The target was a bacterial chorismate mutase, with this sequence: MPLAPDACSNLDEIRTGMDAIDREIVALIARRVDYVRNAAKFKTSSANVAAPDRVAAVLKTRREWAEAAGLSGEVIEGLYRDLVSYSVSEEHKRWLELNPQG

The starting nanobody, numbered sequentially along its chain, was: QVQLQESGGGLVQPGGSLRLSCAASGRISRILMASWFRQAPGKEREFVAVAIFNIDATFYADSVQGRFTVSRDDAKNTVYLQMNSLKPEDTAVYYCAIVALLESDETYAYWGQGTQVTVSS

Structure prediction before any mutation:
């Protein structure tokens, strides 16, 4: 268990804390991608697979969540653009595996 | 206020080609994602293609793979669907949709009105 940010006494303790958090962030990203891939089996027709309205809604709400947490909405939305793009590509790969004739 | 205008549809013989255009107007910073769908009479709308521009990835329905290609012209905020080796089963109304980052830093999805493609002898 890393020290709380304000309890760190040197840069090494800060870096240990950041590394522990980043491992959790990567693990949560992997779980998120797994949920997105598993959504493919519930999308039997086309509009839901390439879900532009859902993508736009996710980006908007993550911006709002970031602002509520005291973070820059613009910066966090930018991170989510890449994350959503990656996970949508994984969903399309899975959907095509499940629906070989489209 | 973003509007999409599809064009390029029409009547073509089997084996022919068409290029559909989806031109976006308005104050767009960039297009993040563009999709093409189609709907034949009496059938549900189906996925045709998607381009995810920030990771340079494109996916196609198996029924059109190798025959259709998505491309774009960033200077014109226009996305294209090149359709080659057309078959009667490609007959449908084709729709484009985009996810766009506006100059206002807001992100929205937009849908076109559709353009008819008819493939018949």
């Amino acid at each position: 268990m890393p020290l709380a940010p304000d309890a760190c006494s040197n840069l090494d303790e800060i870096r240990t804390g950041m590394d522990a958090i980043d491992r959790e962030i990567v693990a949560l990203i992997a779980r998120r991608v797994d949920y997105v891939r598993n959504a493919a089996k519930f999308k039997t027709s086309s509009a839901n697979v390439a879900a532009p309205d859902r993508v736009a809604a996710v980006l908007k709400t993550r911006r709002e969540w970031a602002e509520a947490a005291g973070l820059s909405g613009e910066v966090i939305e930018g991170l989510y653009r890449d994350l959503v793009s990656y996970s949508v590509s994984e969903e399309h790969k899975r959907w095509l595996e499940l629906n070989p004739q489209g | 206020q973003v509007q999409l205008q599809e064009s390029g549809g029409g009547l073509v013989q089997p084996g022919g080609s068409l290029r559909l255009s989806c031109a976006a107007s308005g104050r767009i910073s960039r297009i993040l994602m563009a999709s093409w769908f189609r709907q034949a009479p009496g059938k549900e709308r189906e996925f045709v293609a998607v381009a995810i521009f920030n990771i340079d990835a494109t996916f196609y329905a198996d029924s059109v793979q190798g025959r259709f290609t998505v491309s774009r012209d960033d200077a014109k905020n226009t996305v294209y669907l090149q359709m080659n080796s057309l078959k009667p089963e490609d007959t449908a109304v084709y729709y484009c949709a985009i996810v766009a980052l506006l100059e206002s830093d807001e992100t929205y999805a937009y849908w076109g009105q559709g353009t008819q493609v008819t493939v018949s002898s």

Every structure and every change in binding described here came from a computer model, and none was measured.

## Design 1: N54I

We began in the binder's CDR2 loop with N54I, and predicted affinity fell. Asn54 had made hydrogen bonds to the target's Asp82 and Ser85, and with isoleucine there the model could not place the nanobody reliably. Isoleucine has no polar group on its side chain, so it probably left those target residues without a partner. The starting sequence remained the current lead.

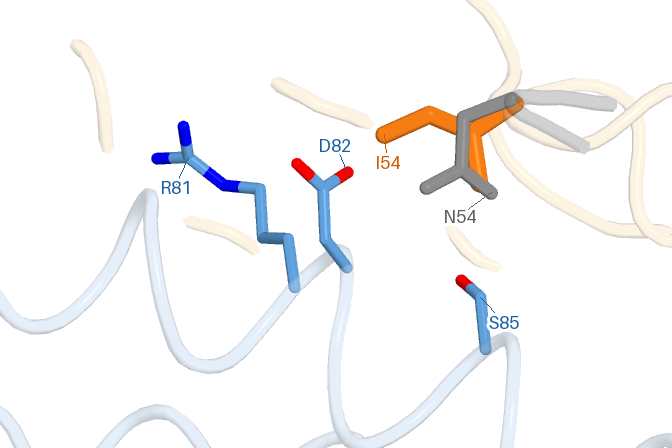
N54I is laid onto the earlier design's pose, with the old side chain in gray, the new one in orange, and the target's Arg81, Asp82 and Ser85 in blue. Throughout, dashed lines are the polar contacts of just the one model drawn; the discussion ignores those that don't recur across predictions.

## Design 2: L32R, F59G, A109N

With one edit in each CDR, L32R, F59G and A109N, this design was expected to be a much weaker binder. Leu32 had rested against the target's Arg81, Phe59 across its Ser89, His92, Lys93 and Leu96, and Ala109 against its Pro52 and Asp53. No dependable pose emerged. Bringing arginine up to arginine and deleting a broad aromatic contact both looked costly, though their effects could not be separated.

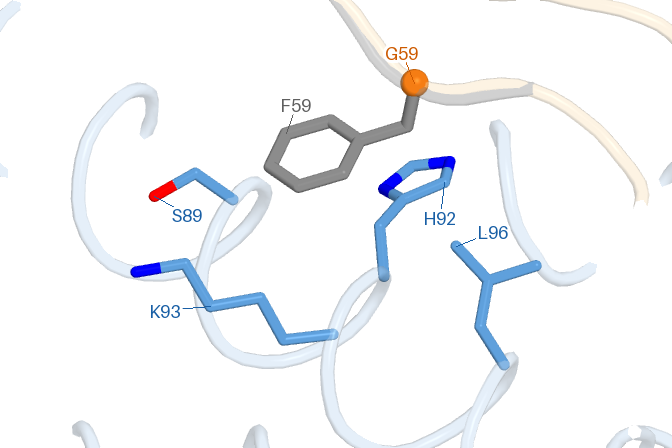
F59G is overlaid on the earlier pose beside the target's Ser89, His92, Lys93 and Leu96.

## Design 3: N54L

Back in CDR2, N54L was strongly disfavored by the calculation. Like isoleucine, leucine could not replace the hydrogen bonds to the target's Asp82 and Ser85, and the binding geometry was again uncertain. Two differently shaped hydrocarbons had now lost to asparagine, suggesting that polarity mattered here.

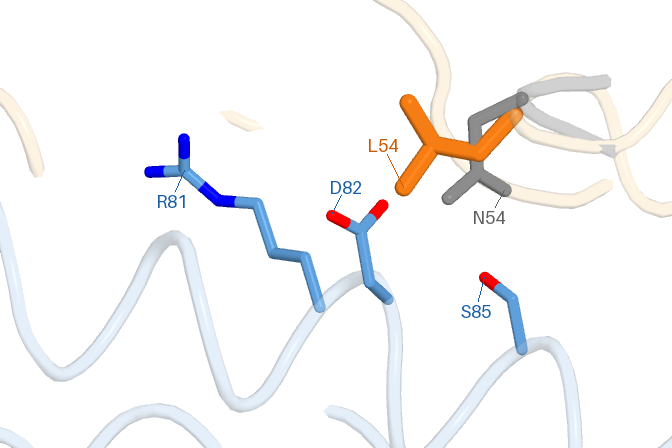
N54L is shown with the target's Arg81, Asp82 and Ser85.

## Design 4: T107L

The single CDR3 edit T107L was expected to hurt badly. Thr107 had formed a hydrogen bond to the target's Glu77. Leucine removed the hydroxyl and put greasy bulk near that carboxylate. Either might explain the loss, but there was no trustworthy structure to tell us which.

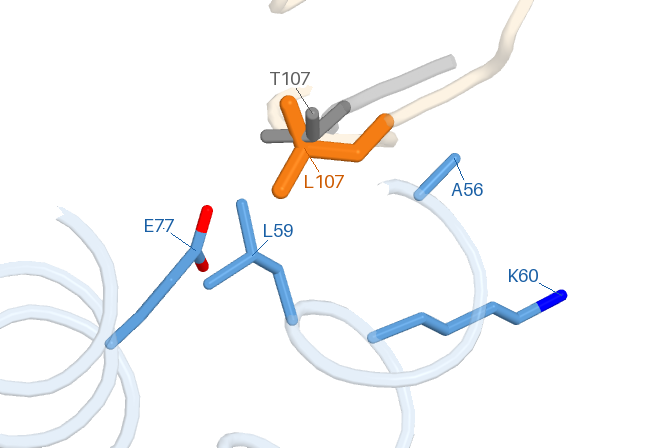
T107L appears among the target's Ala56, Leu59, Lys60 and Glu77.

## Design 5: L32V, V50T, F59W

When L32V in CDR1 was combined with V50T and F59W in CDR2, predicted affinity fell sharply. In the current lead, Leu32 touched the target's Arg81, while Val50 and Phe59 both met its His92. The variant had no convincing pose. Valine may have been too short at position 32, or tryptophan too large against the target helix, but no single edit could be blamed.

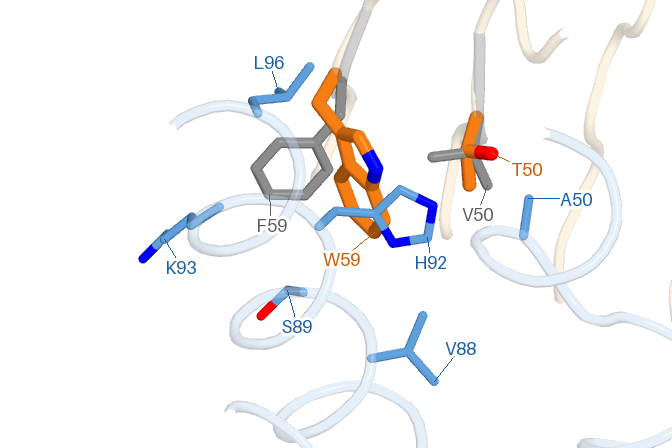
F59W and V50T are laid onto the earlier pose near the target's Ser89, His92, Lys93 and Leu96.

## Design 6: F59S, Y108Q, A109V

Next came F59S in CDR2 with Y108Q and A109V in CDR3, and by the model this design was far less likely to bind. Serine gave up the ring that had covered the target helix around His92. Tyr108 had only grazed the target's Ala56, and Ala109 had sat against its Pro52 and Asp53. The new contacts could not be established. Every replacement of Phe59 had now fared poorly, which hinted that the ring mattered, although it was never changed alone.

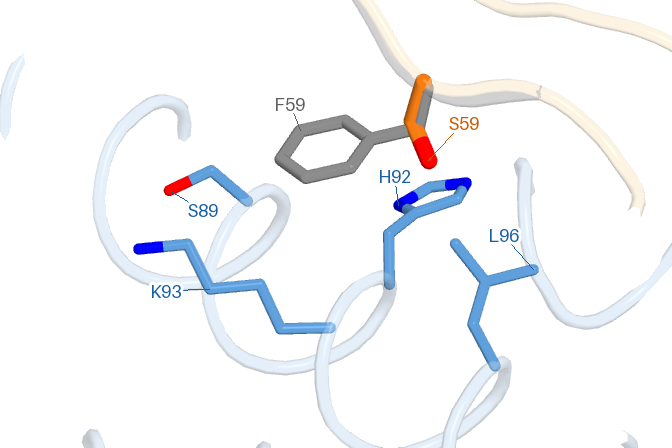
F59S is superimposed on the earlier pose with the target's Ser89, His92, Lys93 and Leu96.

## Design 7: L101E, D105G, E106R

Three edits changed the charges of CDR3, L101E, D105G and E106R, and predicted affinity rose. Leu101 had simply leaned on the target's Arg81, whereas Glu101 formed a salt bridge with it. Gly105 kept the backbone hydrogen bond to the target's Arg63 while removing a negative charge from beside its Glu74. Arg106 lay against that same Arg63 despite their like charges, where Glu106 had made no lasting contact.

Elsewhere, the binder's Thr107 gained contact with the target's Leu59 and a backbone hydrogen bond to its Glu77, and framework Asp62 bonded to the backbone of the target's Gln101. Better charge matching at positions 101 and 105 was a plausible explanation. All three edits were carried forward in the current lead.

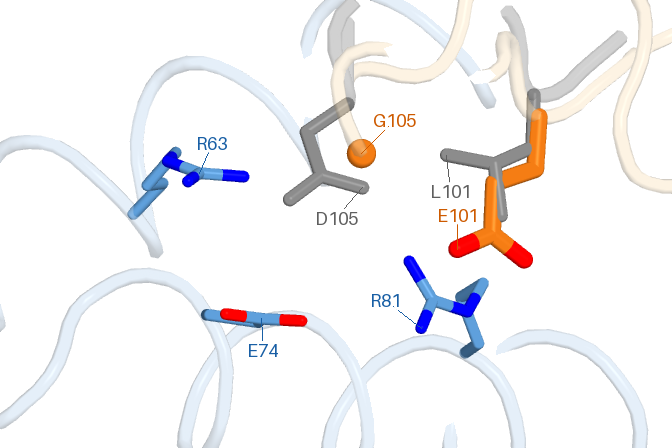
D105G and L101E are shown with the target's Arg63, Glu74 and Arg81.

## Design 8: L32F, I52T, N54I

Adding L32F in CDR1 and I52T and N54I in CDR2 was expected to hurt a great deal. The model found no reliable arrangement, so we could only consider the old contacts. Leu32 had met the target's Arg81, and Ile52 had lain over its Ser85, Val88 and Ser89, where threonine would offer less nonpolar surface. N54I, already unfavorable alone, was a natural suspect. The current lead stood.

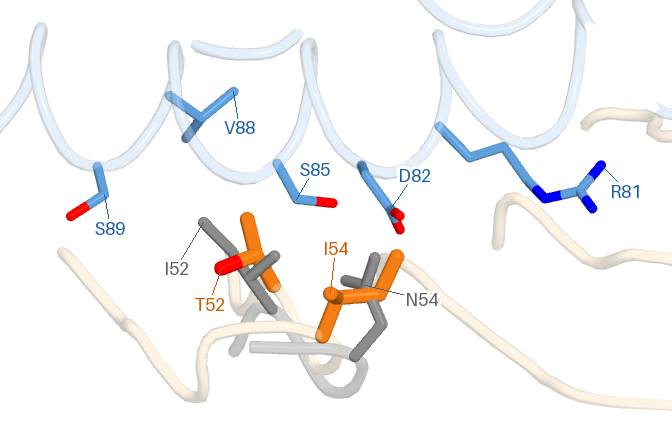
N54I and I52T are drawn beside the target's Asp82, Ser85, Val88 and Ser89.

## Design 9: M33E, I52L, V99S

The calculation heavily disfavored M33E, I52L and V99S, spread over the three CDRs. Met33 had nestled against the target's Val55, Val84, Ser85 and Val88, and Val99 against its Pro52 and Val55. A charge and a hydroxyl probably suited this largely hydrophobic patch poorly, since both are costly to take out of water. Leucine also altered the branching at position 52, next to the target's Val88. With no credible pose, these reasons remained inferences.

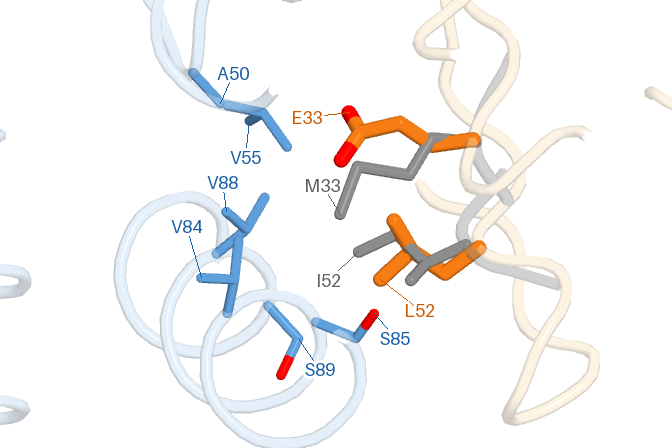
M33E and I52L are placed on the earlier pose with the target's Val55, Val84, Ser85 and Val88.

## Design 10: L32F, I55V, T107S

With L32F in CDR1, I55V in CDR2 and T107S in CDR3, the nanobody was expected to be a stronger binder. The larger Phe32 kept leucine's contact with the target's Arg81 and also reached its Val55 and Leu59. The binder's own Val55 touched the target's Tyr86 as well as Ser85. Ser107 preserved threonine's contacts with the target's Leu59 and Glu77 and added a hydrogen bond to its Arg81.

The binder's Asn54 lost its bond to the target's Ser85, but the wider packing and new polar contact apparently outweighed that. This design became the current lead, and it suggested that L32F had not been the main trouble in design 8.

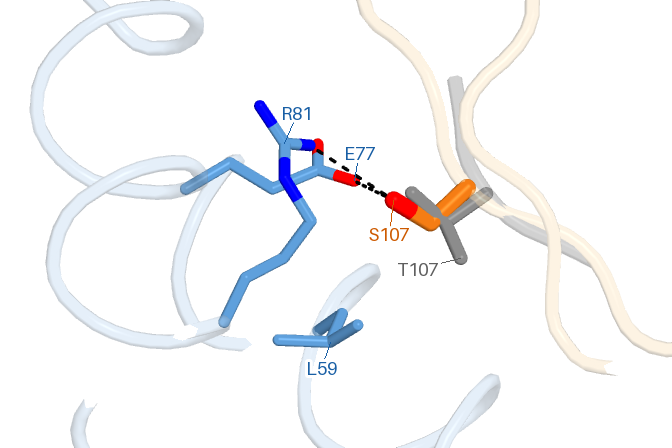
T107S is shown with the target's Leu59, Glu77 and Arg81.

## Design 11: E101G

On its own, E101G in CDR3 lowered predicted affinity. Glycine lost both the packing and the salt bridge with the target's Arg81, and the binder's Ser107 no longer bonded to that arginine either. The binder's Arg30 ceased to sit near the same positive charge, but any relief was evidently too small. This was the cleanest evidence that the glutamate side chain contributed, and it stayed.

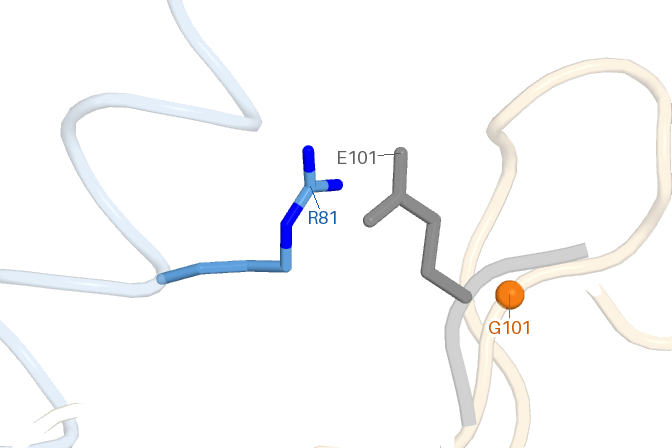
E101G is drawn next to the target's Arg81.

## Design 12: E101T, G105D, S107T

The CDR3 edits E101T, G105D and S107T left the nanobody less likely to bind, by the model. Thr101 scarcely reached the target's Arg81, and Thr107 lacked serine's hydrogen bond to it, as well as the backbone bond to the target's Glu77. Asp105 gained a salt bridge with the target's Arg63 but again crowded its Glu74, and the binder's Phe59 slipped off the target's Leu96. The new salt bridge seemed not to repay those costs, and the edits were dropped.

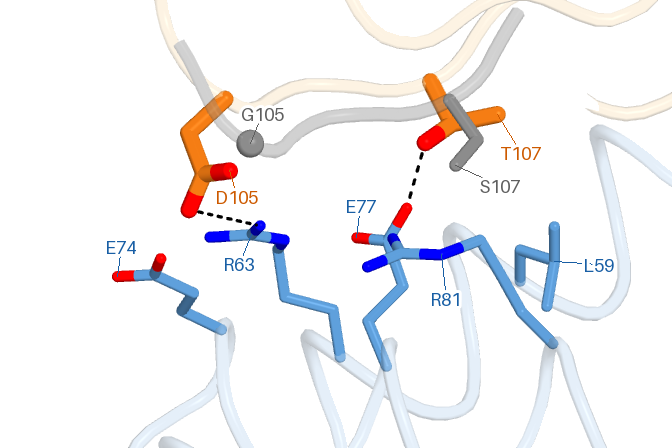
G105D and S107T appear with the target's Arg63, Glu74, Glu77 and Arg81.

## Design 13: V50T

V50T, in CDR2, was now tried alone and was expected to help. Val50 had rested against the target's His92. Threonine, almost the same shape, kept that contact and added a hydrogen bond to the histidine, which probably explained the gain. The binder's Phe32 lost touch with the target's Val55, yet this design became the current lead. Remember that V50T had also been in design 5, on an earlier background: a losing combination can conceal a useful edit.

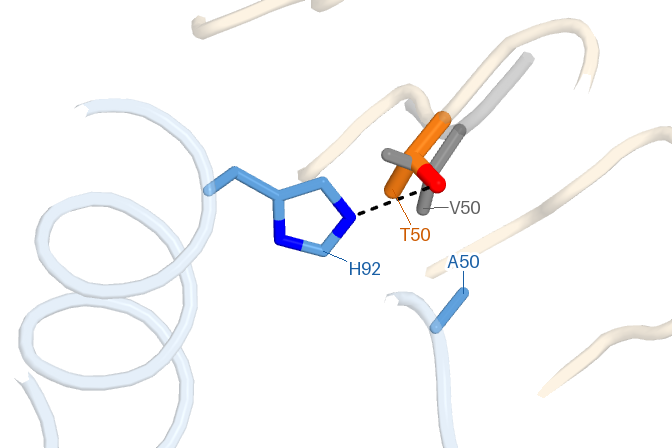
V50T is shown with the target's Ala50 and His92.

## Design 14: E101L, R106E, S107T

E101L, R106E and S107T restored three starting residues in CDR3, and the calculation disfavored them. Leu101 still touched the target's Arg81 but could form no salt bridge, and binder positions 105 and 107 lost their hydrogen bonds to it. Glu106 only brushed the target's Arg63 and Glu77, so offering Arg63 an opposite charge produced no firm pairing. The binder's Val55 also left the target's Tyr86. The thinner network around Arg81 was a likely cause, and the current lead held.

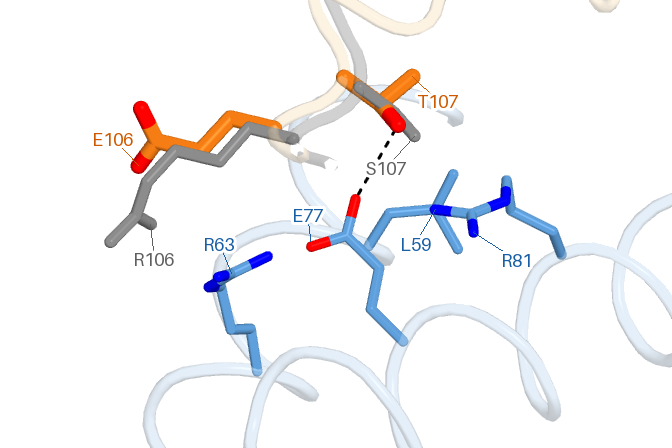
S107T and R106E are drawn among the target's Leu59, Arg63, Glu77 and Arg81.

## Design 15: V55D, R106Y, A109F

With V55D in CDR2 and R106Y and A109F in CDR3, predicted affinity dropped steeply. Asp55 hardly met the target's Ser85, where valine had covered Ser85 and Tyr86. Tyr106 kept contact with the target's Arg63, reached its Gly73 and Glu74 and bonded to its Glu67, while Phe109 extended from the target's Pro52 to Asp53.

However, the whole nanobody shifted. Its Met33 and Ser35 moved onto the target's Pro52, while its Phe32, Met33 and Phe37 lost the target's Leu59, Val88 and Ala47, respectively. The bulky rings may have won local contacts at the expense of the overall fit, though the aspartate could also have been responsible. None of the edits was kept.

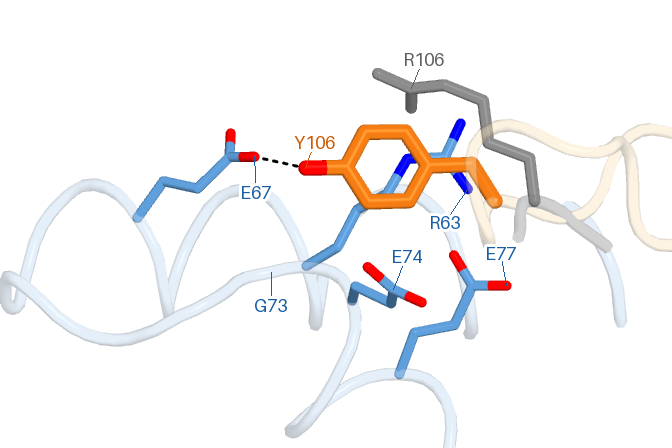
R106Y is shown with the target's Arg63, Glu67, Gly73 and Glu74.

## Design 16: F32V, E101S, S107N

F32V in CDR1, with E101S and S107N in CDR3, gave what was expected to be a far weaker binder. Val32 touched the target's Arg81 but no longer its Leu59, and Ser101 gave up the salt bridge. Asn107 still bonded to the target's Glu77, but lost the backbone bond there and the bond to Arg81. Farther off, the binder's Glu44, Val55 and Ala97 lost contacts, while Ala109 gained the target's Asp53. Several supports seemed to have weakened together, and the current lead was retained.

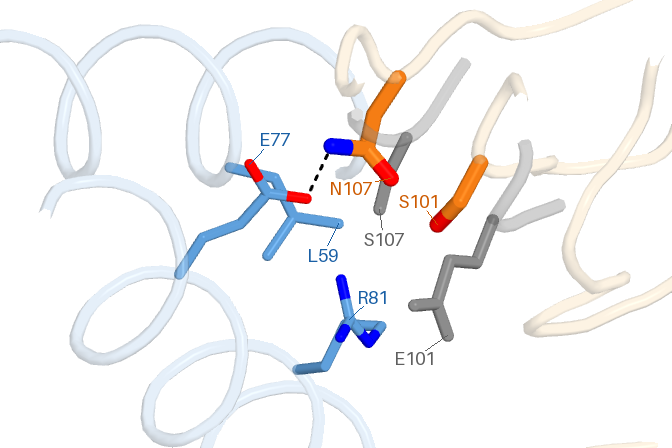
S107N and E101S appear beside the target's Leu59, Glu77 and Arg81.

## What the predictions favored

The best overall was design 13, carrying L32F, V50T, I55V, L101E, D105G, E106R and T107S. Its interface was modelled with confidence, and its predicted affinity was far above that of the start.

Its sequence was: QVQLQESGGGLVQPGGSLRLSCAASGRISRIFMASWFRQAPGKEREFVATAIFNVDATFYADSVQGRFTVSRDDAKNTVYLQMNSLKPEDTAVYYCAIVAELESGRSYAYWGQGTQVTVSS

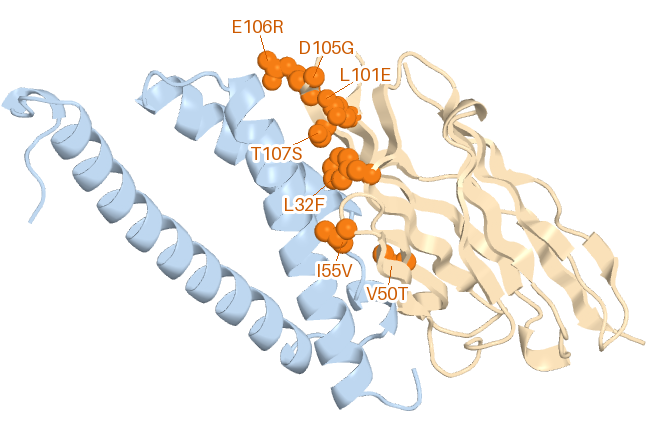
The whole final complex is shown with the target in pale blue, the binder in pale orange, and side chains that differ from the start as orange spheres.

So what did this target want? Around its Arg81, the predictions favored glutamate at binder position 101, a small hydroxyl side chain at 107 that also bonded to the target's Glu77, and phenylalanine at 32 reaching its Leu59. The binder's Gly105 offered backbone hydrogen bonds without a charge near the target's Glu74. Of the retained edits, only those at 50 and 101 were supported by single changes.

Along the target helix from Asp82 to Leu96, the predictions favored polar partners for polar residues, with the binder's Asn54 at Asp82 and Thr50 at His92, alongside packing from its Ile52, Val55 and Phe59. They also favored nonpolar side chains at binder positions 33 and 99, over the target's valines and Pro52.

The things to avoid, by the model, were aliphatic replacements for the binder's Asn54, leucine at 107 and loss of the salt bridge at 101. With less certainty, because the edits came in groups, the predictions also argued against replacing Phe59, making positions 33 and 99 polar, and combining an acid at 55 with large rings at 106 and 109.